Client: What surface of the target does this binder cover?

Consultant: The target is a barstar family protein from Desulfovibrio. The binder, a 65-residue minibinder, lays two helices across a patch of strands, neighbouring loops and the edge of a helix. All structures and binding effects here are computed predictions, not experimental measurements.

Client: Here is the target: MKIENLFRFIRHPKKIPNISSILFCYIPKNIISADELFHSLNQQLNLQVFGGNWDALMDTLCDFEDVKEKYIIIMHETTSMNNNILFYYLSCLMAAALTWKKYSNKHIFLPIFSENDKEKIIKILYSDKLQRRFEIICNDLHLNE

And the starting binder, our first reference: MKRSSERSRASRLQDLAQDLIVILLEVFYAKDDDDDDDELSEDAADLLERFLEKLWKAYEKSEDR

What does W56V do?

Consultant: Trp56, on the binder's second helix, lies against the target's Lys70, Tyr71 and the stretch from Asn105 to Ile108. The substitution is a predicted loss. Valine keeps only Lys70 and Tyr71, probably being too short to span the site.

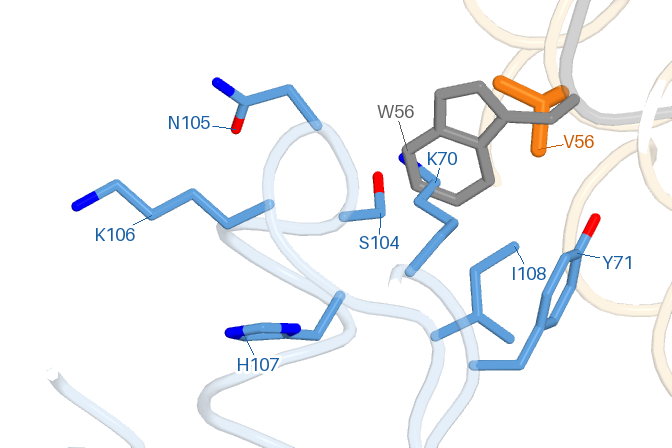
W56V beside target Lys70, Tyr71 and Ile108, with the old side chain gray, the new one orange and target residues blue. In every panel, a dashed line is a polar contact in that particular model; the text goes by what most predictions agree on, which may be fewer bonds.

Client: And I21K, on the first helix?

Consultant: Ile21 rests on the target's Tyr71 and Leu110. The predicted loss is large, and the variant has no reliable placement on the target. Burying a charge against these hydrophobic side chains is likely costly.

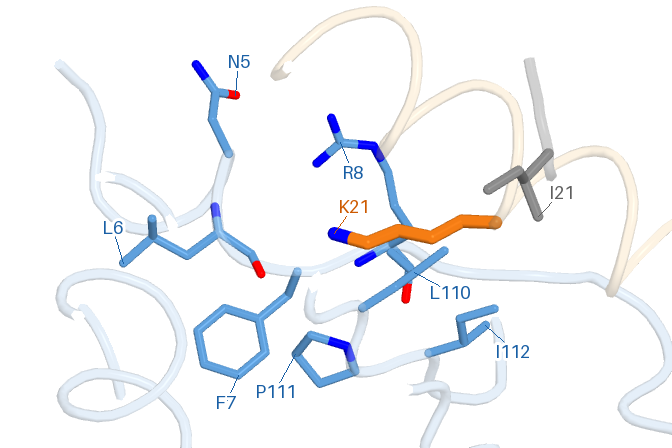
I21K, laid onto the earlier design's pose, near target Arg8, Leu110 and Ile112.

Client: What about L52Y?

Consultant: Leu52, in the second helix, contacts the target's Ile22 and Tyr71, with a backbone hydrogen bond to the latter. Tyrosine brings a predicted loss. It keeps those contacts and adds target Ile19, so the contacts offer no clear explanation.

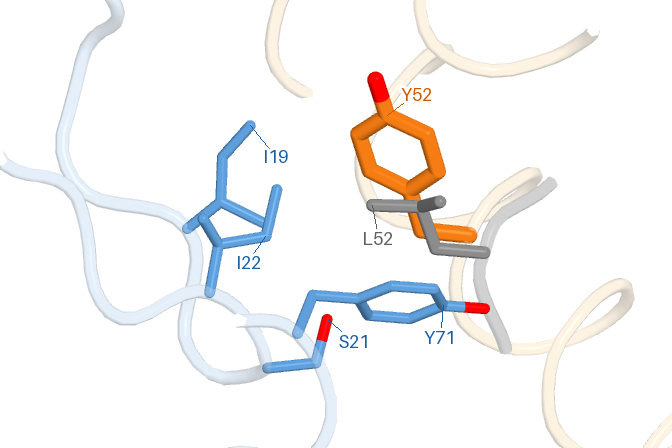
L52Y with target Ile19, Ile22 and Tyr71.

Client: And L52F?

Consultant: Replacing that same leucine, against target Ile22 and Tyr71, gives a predicted gain, and this design becomes the reference. Phenylalanine also adds target Ile19 while keeping the earlier contacts. Since it differs from tyrosine only by a hydroxyl, I infer that this hydrophobic site welcomes a ring but not a polar tip.

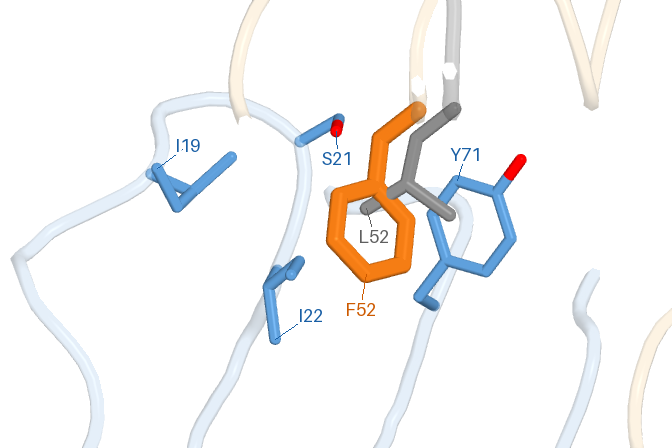
L52F with target Ile19, Ile22 and Tyr71.

Client: How does D19Y fare?

Consultant: Asp19, in the first helix, forms a salt bridge with the target's Arg8. The result is a predicted loss. Tyrosine only grazes the arginine, apparently offering little in place of the charge pair.

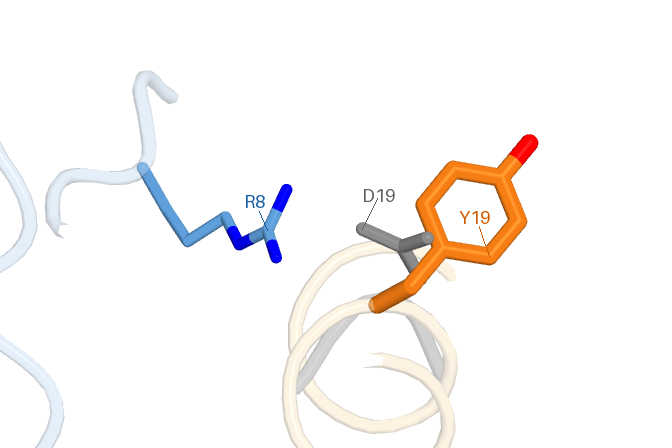
D19Y beside target Arg8.

Client: What happens with R7Q?

Consultant: Arg7, early in the first helix, hydrogen-bonds to the backbone of target His142. Predicted binding is essentially unchanged, so the reference stays. Glutamine merely brushes target Lys101, suggesting that the original bond contributes little.

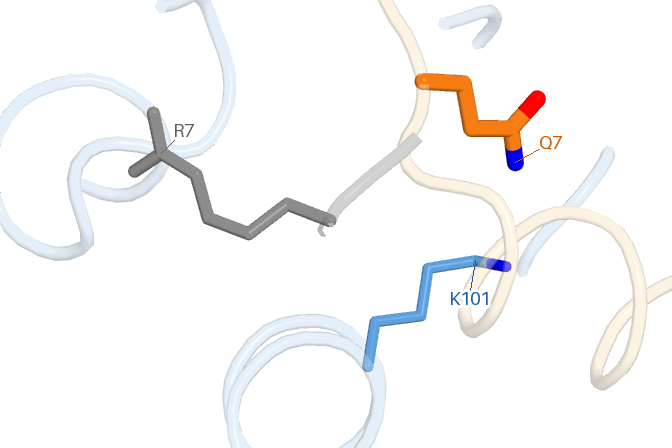
R7Q near target Lys101, with the old binder laid onto the new pose.

Client: And Q18M?

Consultant: Gln18, midway along the first helix, hydrogen-bonds to the target's Arg8 and the Phe109 backbone, and touches Leu110. The prediction shows no real change, and we keep glutamine. Methionine lies against target Arg8, Ile108 and Leu110, so nonpolar contact may offset the missing hydrogen bonds.

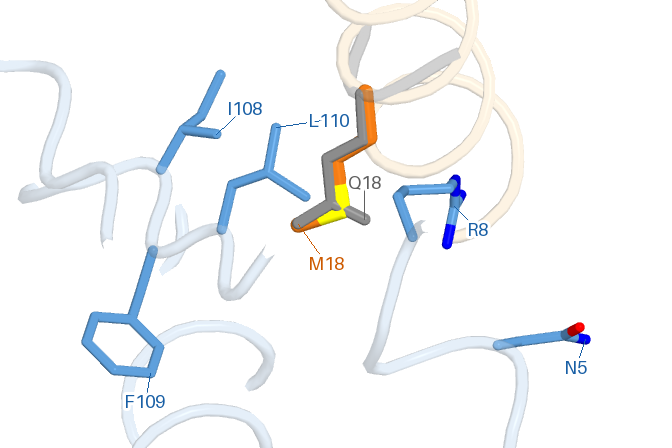
Q18M among target Arg8, Ile108, Phe109 and Leu110.

Client: What about Q18E/L48A?

Consultant: Gln18 has the contacts just described, and Leu48, in the second helix, covers the target's Pro17 and Ile19. Together they produce a large predicted loss. Glutamate forms salt bridges with target Arg8 and Lys101 but drops the Phe109 backbone bond, while alanine hardly reaches Ile19. Burying a charge or stripping hydrophobic cover could each be responsible, and this round cannot separate them.

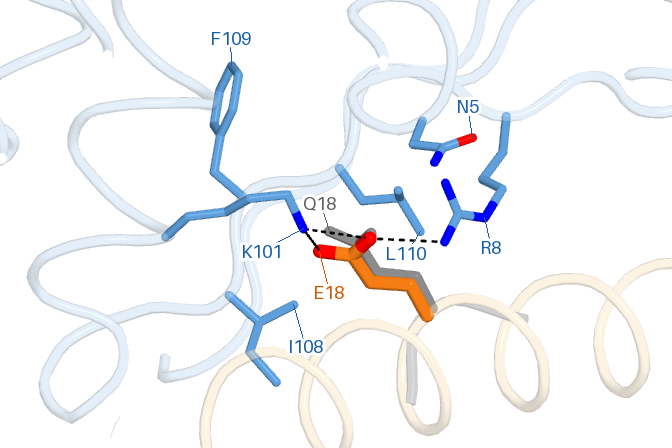
Q18E, from Q18E/L48A, with target Arg8, Lys101, Phe109 and Leu110.

Client: How about W56L?

Consultant: In this reference, Trp56 touches the target's Lys70, Tyr71, Asn105, His107 and Ile108. A large loss is predicted. Leucine retains only the first two, and binder Glu49 loses its hydrogen bonds to target Ser20. As with valine, a smaller side chain seems unable to replace the broad indole ring.

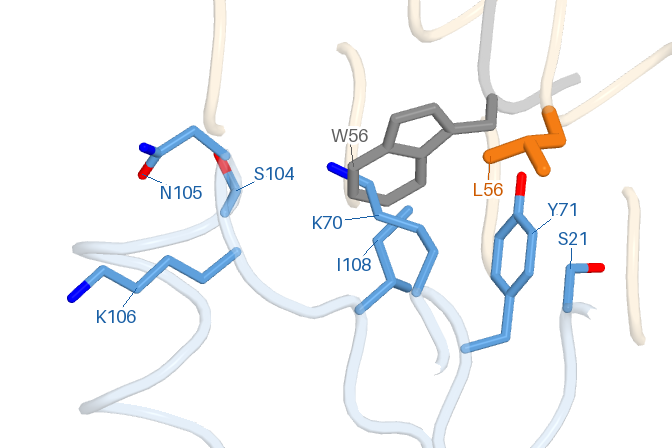
W56L with target Lys70, Tyr71, Asn105 and Ile108.

Client: What does D15T/I21M do?

Consultant: Both sit in the first helix. Asp15 forms salt bridges with the target's Arg8 and Lys101, plus a backbone hydrogen bond to Arg8, and Ile21 contacts target Tyr71 and Leu110. The pair comes out as a large predicted loss. Threonine scarcely meets either of aspartate's partners, while methionine keeps isoleucine's and adds target Ile73. Lost polar contacts or a poorer fit by methionine might explain it, but neither is isolated.

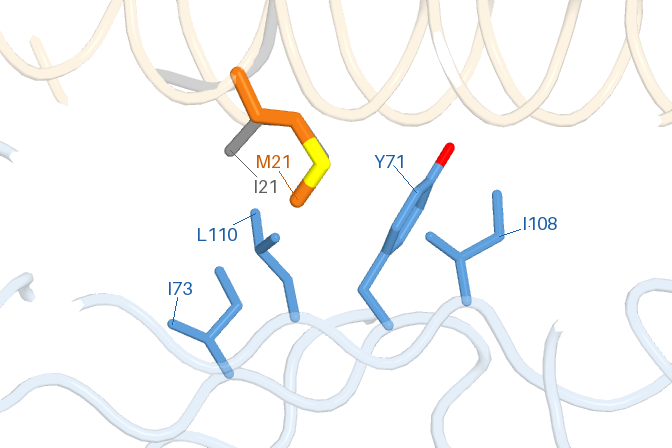
I21M, from D15T/I21M, with target Tyr71, Ile73 and Leu110.

Client: And Q14Y/E63R?

Consultant: Gln14, in the first helix, hydrogen-bonds to the target's Trp100 backbone and touches Lys101. Glu63, near the end of the second, hydrogen-bonds to target Ser104. This is a predicted gain, and both substitutions enter the reference. Tyrosine nestles against target Trp100, Lys101, Ser104 and Ile108 and hydrogen-bonds to the Phe109 backbone, while arginine touches Asn105. The ring's broad contact is a plausible cause, though the credit belongs to the pair.

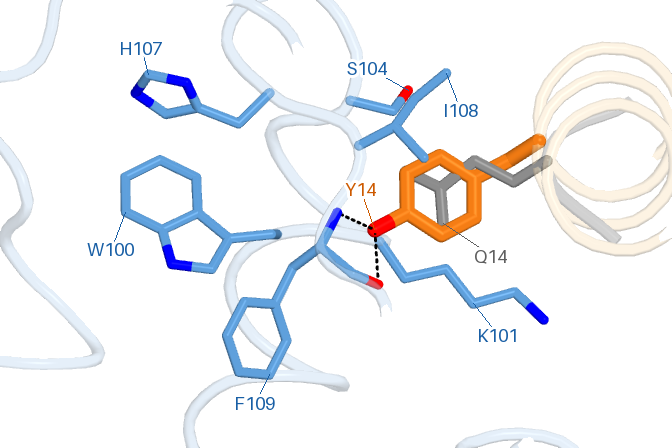
Q14Y, from Q14Y/E63R, with target Trp100, Lys101, Ser104, Ile108 and Phe109.

Client: What about D37G/F52Y?

Consultant: Asp37, in the binder's connecting loop, makes a salt bridge with target Lys14, and Phe52 contacts target Ile19, Ile22 and Tyr71. The combination yields a predicted loss. Glycine makes no lasting contact, although binder Asp33 takes over the salt bridge. Tyrosine lets go of Ile19, and binder Glu26 loses its bonds to target Arg11. This fits the earlier result for Tyr52, but glycine may contribute too.

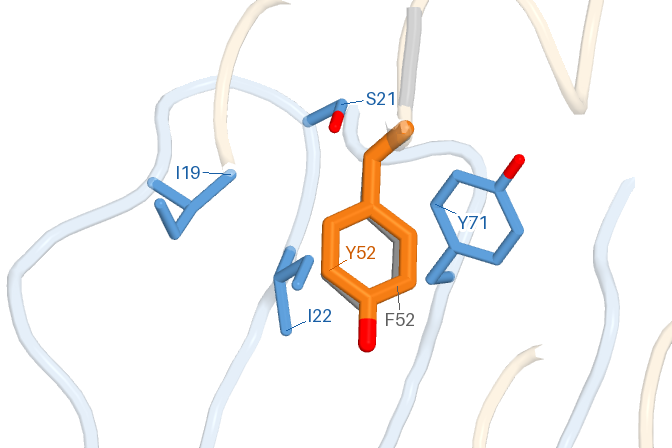
F52Y, from D37G/F52Y, with target Ile19, Ile22 and Tyr71.

Client: Does S4K change anything?

Consultant: Ser4, at the start of the first helix, has no persistent target contact. The predicted effect is neutral, and serine stays. Lysine finds no stable partner either, which probably explains it.

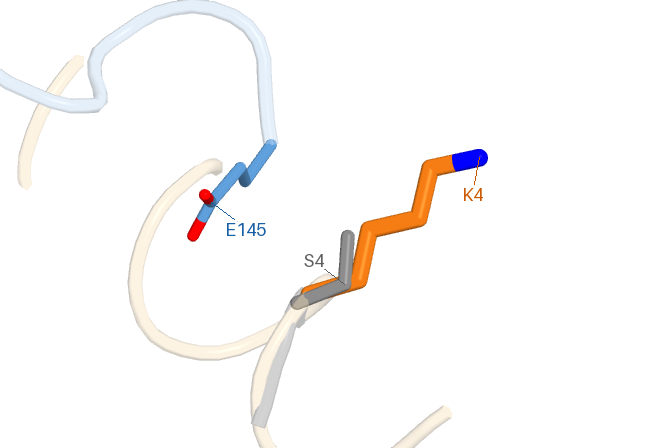
S4K with target Glu145.

Client: And D15Y?

Consultant: Asp15 now has a salt bridge to target Lys101 and its backbone hydrogen bond to target Arg8. Predicted binding holds level, leaving the reference in place. Tyrosine keeps the backbone bond and leans on target Asn5 and Lys101, perhaps compensating for the charge pair.

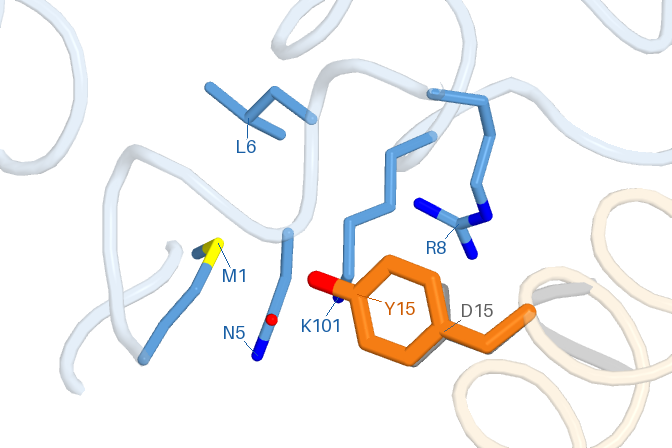
D15Y with target Asn5, Arg8 and Lys101.

Client: What about D15S?

Consultant: It replaces the same aspartate, with the same two partners. There is no appreciable predicted gain or loss, so aspartate remains. Serine keeps only the backbone bond to target Arg8, suggesting that the salt bridge is dispensable here. Threonine lacked that backbone bond, but it came with I21M on an earlier reference, so the comparison is loose.

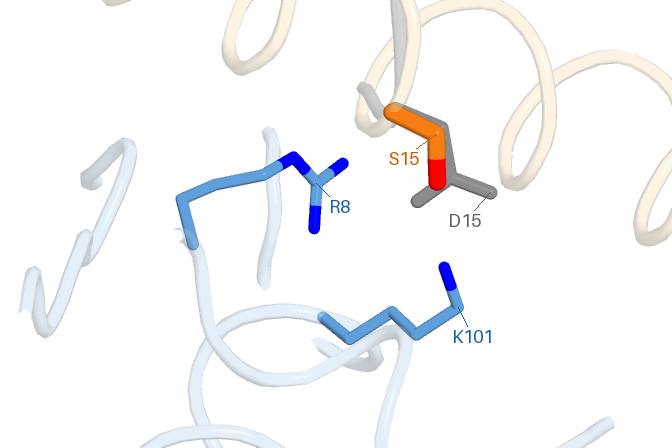
D15S with target Arg8 and Lys101.

Client: How does V27Y do?

Consultant: Val27, in the first helix, makes no sustained contact with the target. The prediction is about even, and the reference stands. Tyrosine makes none either, so the position presumably lies outside the interface.

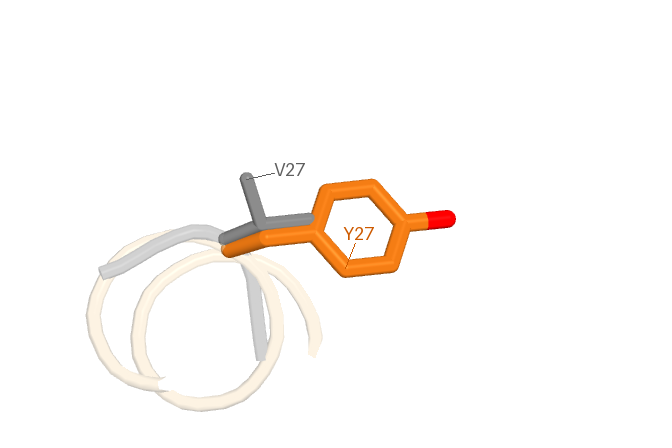
V27Y, with no target residue close enough to be drawn.

Client: And Y14F/E26D?

Consultant: Tyr14 sits against target Trp100, Lys101, Ser104 and Ile108 and bonds to the Phe109 backbone. Glu26, further along the first helix, touches target Ile10, holds Arg11 by a salt bridge and a backbone hydrogen bond, and lies near the like-charged Glu115. The pair leaves predicted binding much the same and is not carried forward. Phenylalanine keeps the ring contacts without the hydrogen bond. Aspartate keeps Ile10 and the salt bridge, but gives up the backbone bond and no longer sits near Glu115. Both hydrogen bonds look expendable, unless opposing effects cancel.

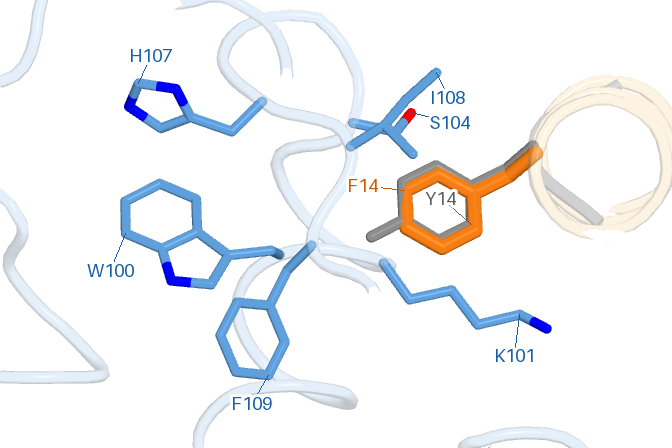
Y14F, from Y14F/E26D, with target Trp100, Lys101, Ile108 and Phe109.

Client: Which design is best overall?

Consultant: The one carrying Q14Y/L52F/E63R, a large predicted gain over the start, with a confidently modelled interface.

Its sequence is: MKRSSERSRASRLYDLAQDLIVILLEVFYAKDDDDDDDELSEDAADLLERFFEKLWKAYEKSRDR

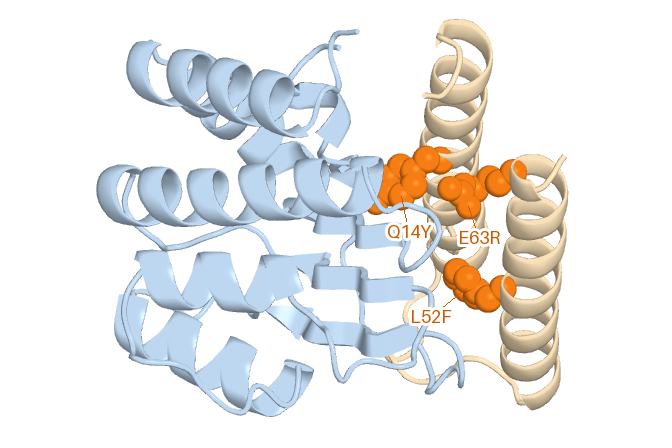
The final complex, target pale blue and binder pale orange, with the side chains from Q14Y/L52F/E63R as orange spheres.

Client: So what does this target want from a binder?

Consultant: The predictions favor a hydrophobic core around the target's Tyr71: binder Ile21 reaching to target Leu110, Phe52 covering target Ile19 and Ile22, and Trp56 spanning from target Lys70 to Ile108. They also favor Asp19 paired with target Arg8, and probably an aromatic ring at binder position 14 beside target Trp100, though its gain came together with Arg63.

On the binder, position 18 accepts glutamine or methionine, position 15 accepts aspartate, serine or tyrosine, and the substitutions at 4, 7 and 27 make little predicted difference. The predictions argue against lysine at 21, tyrosine at 19 or 52, and smaller aliphatic side chains at 56, as well as the combinations Q18E/L48A and D15T/I21M.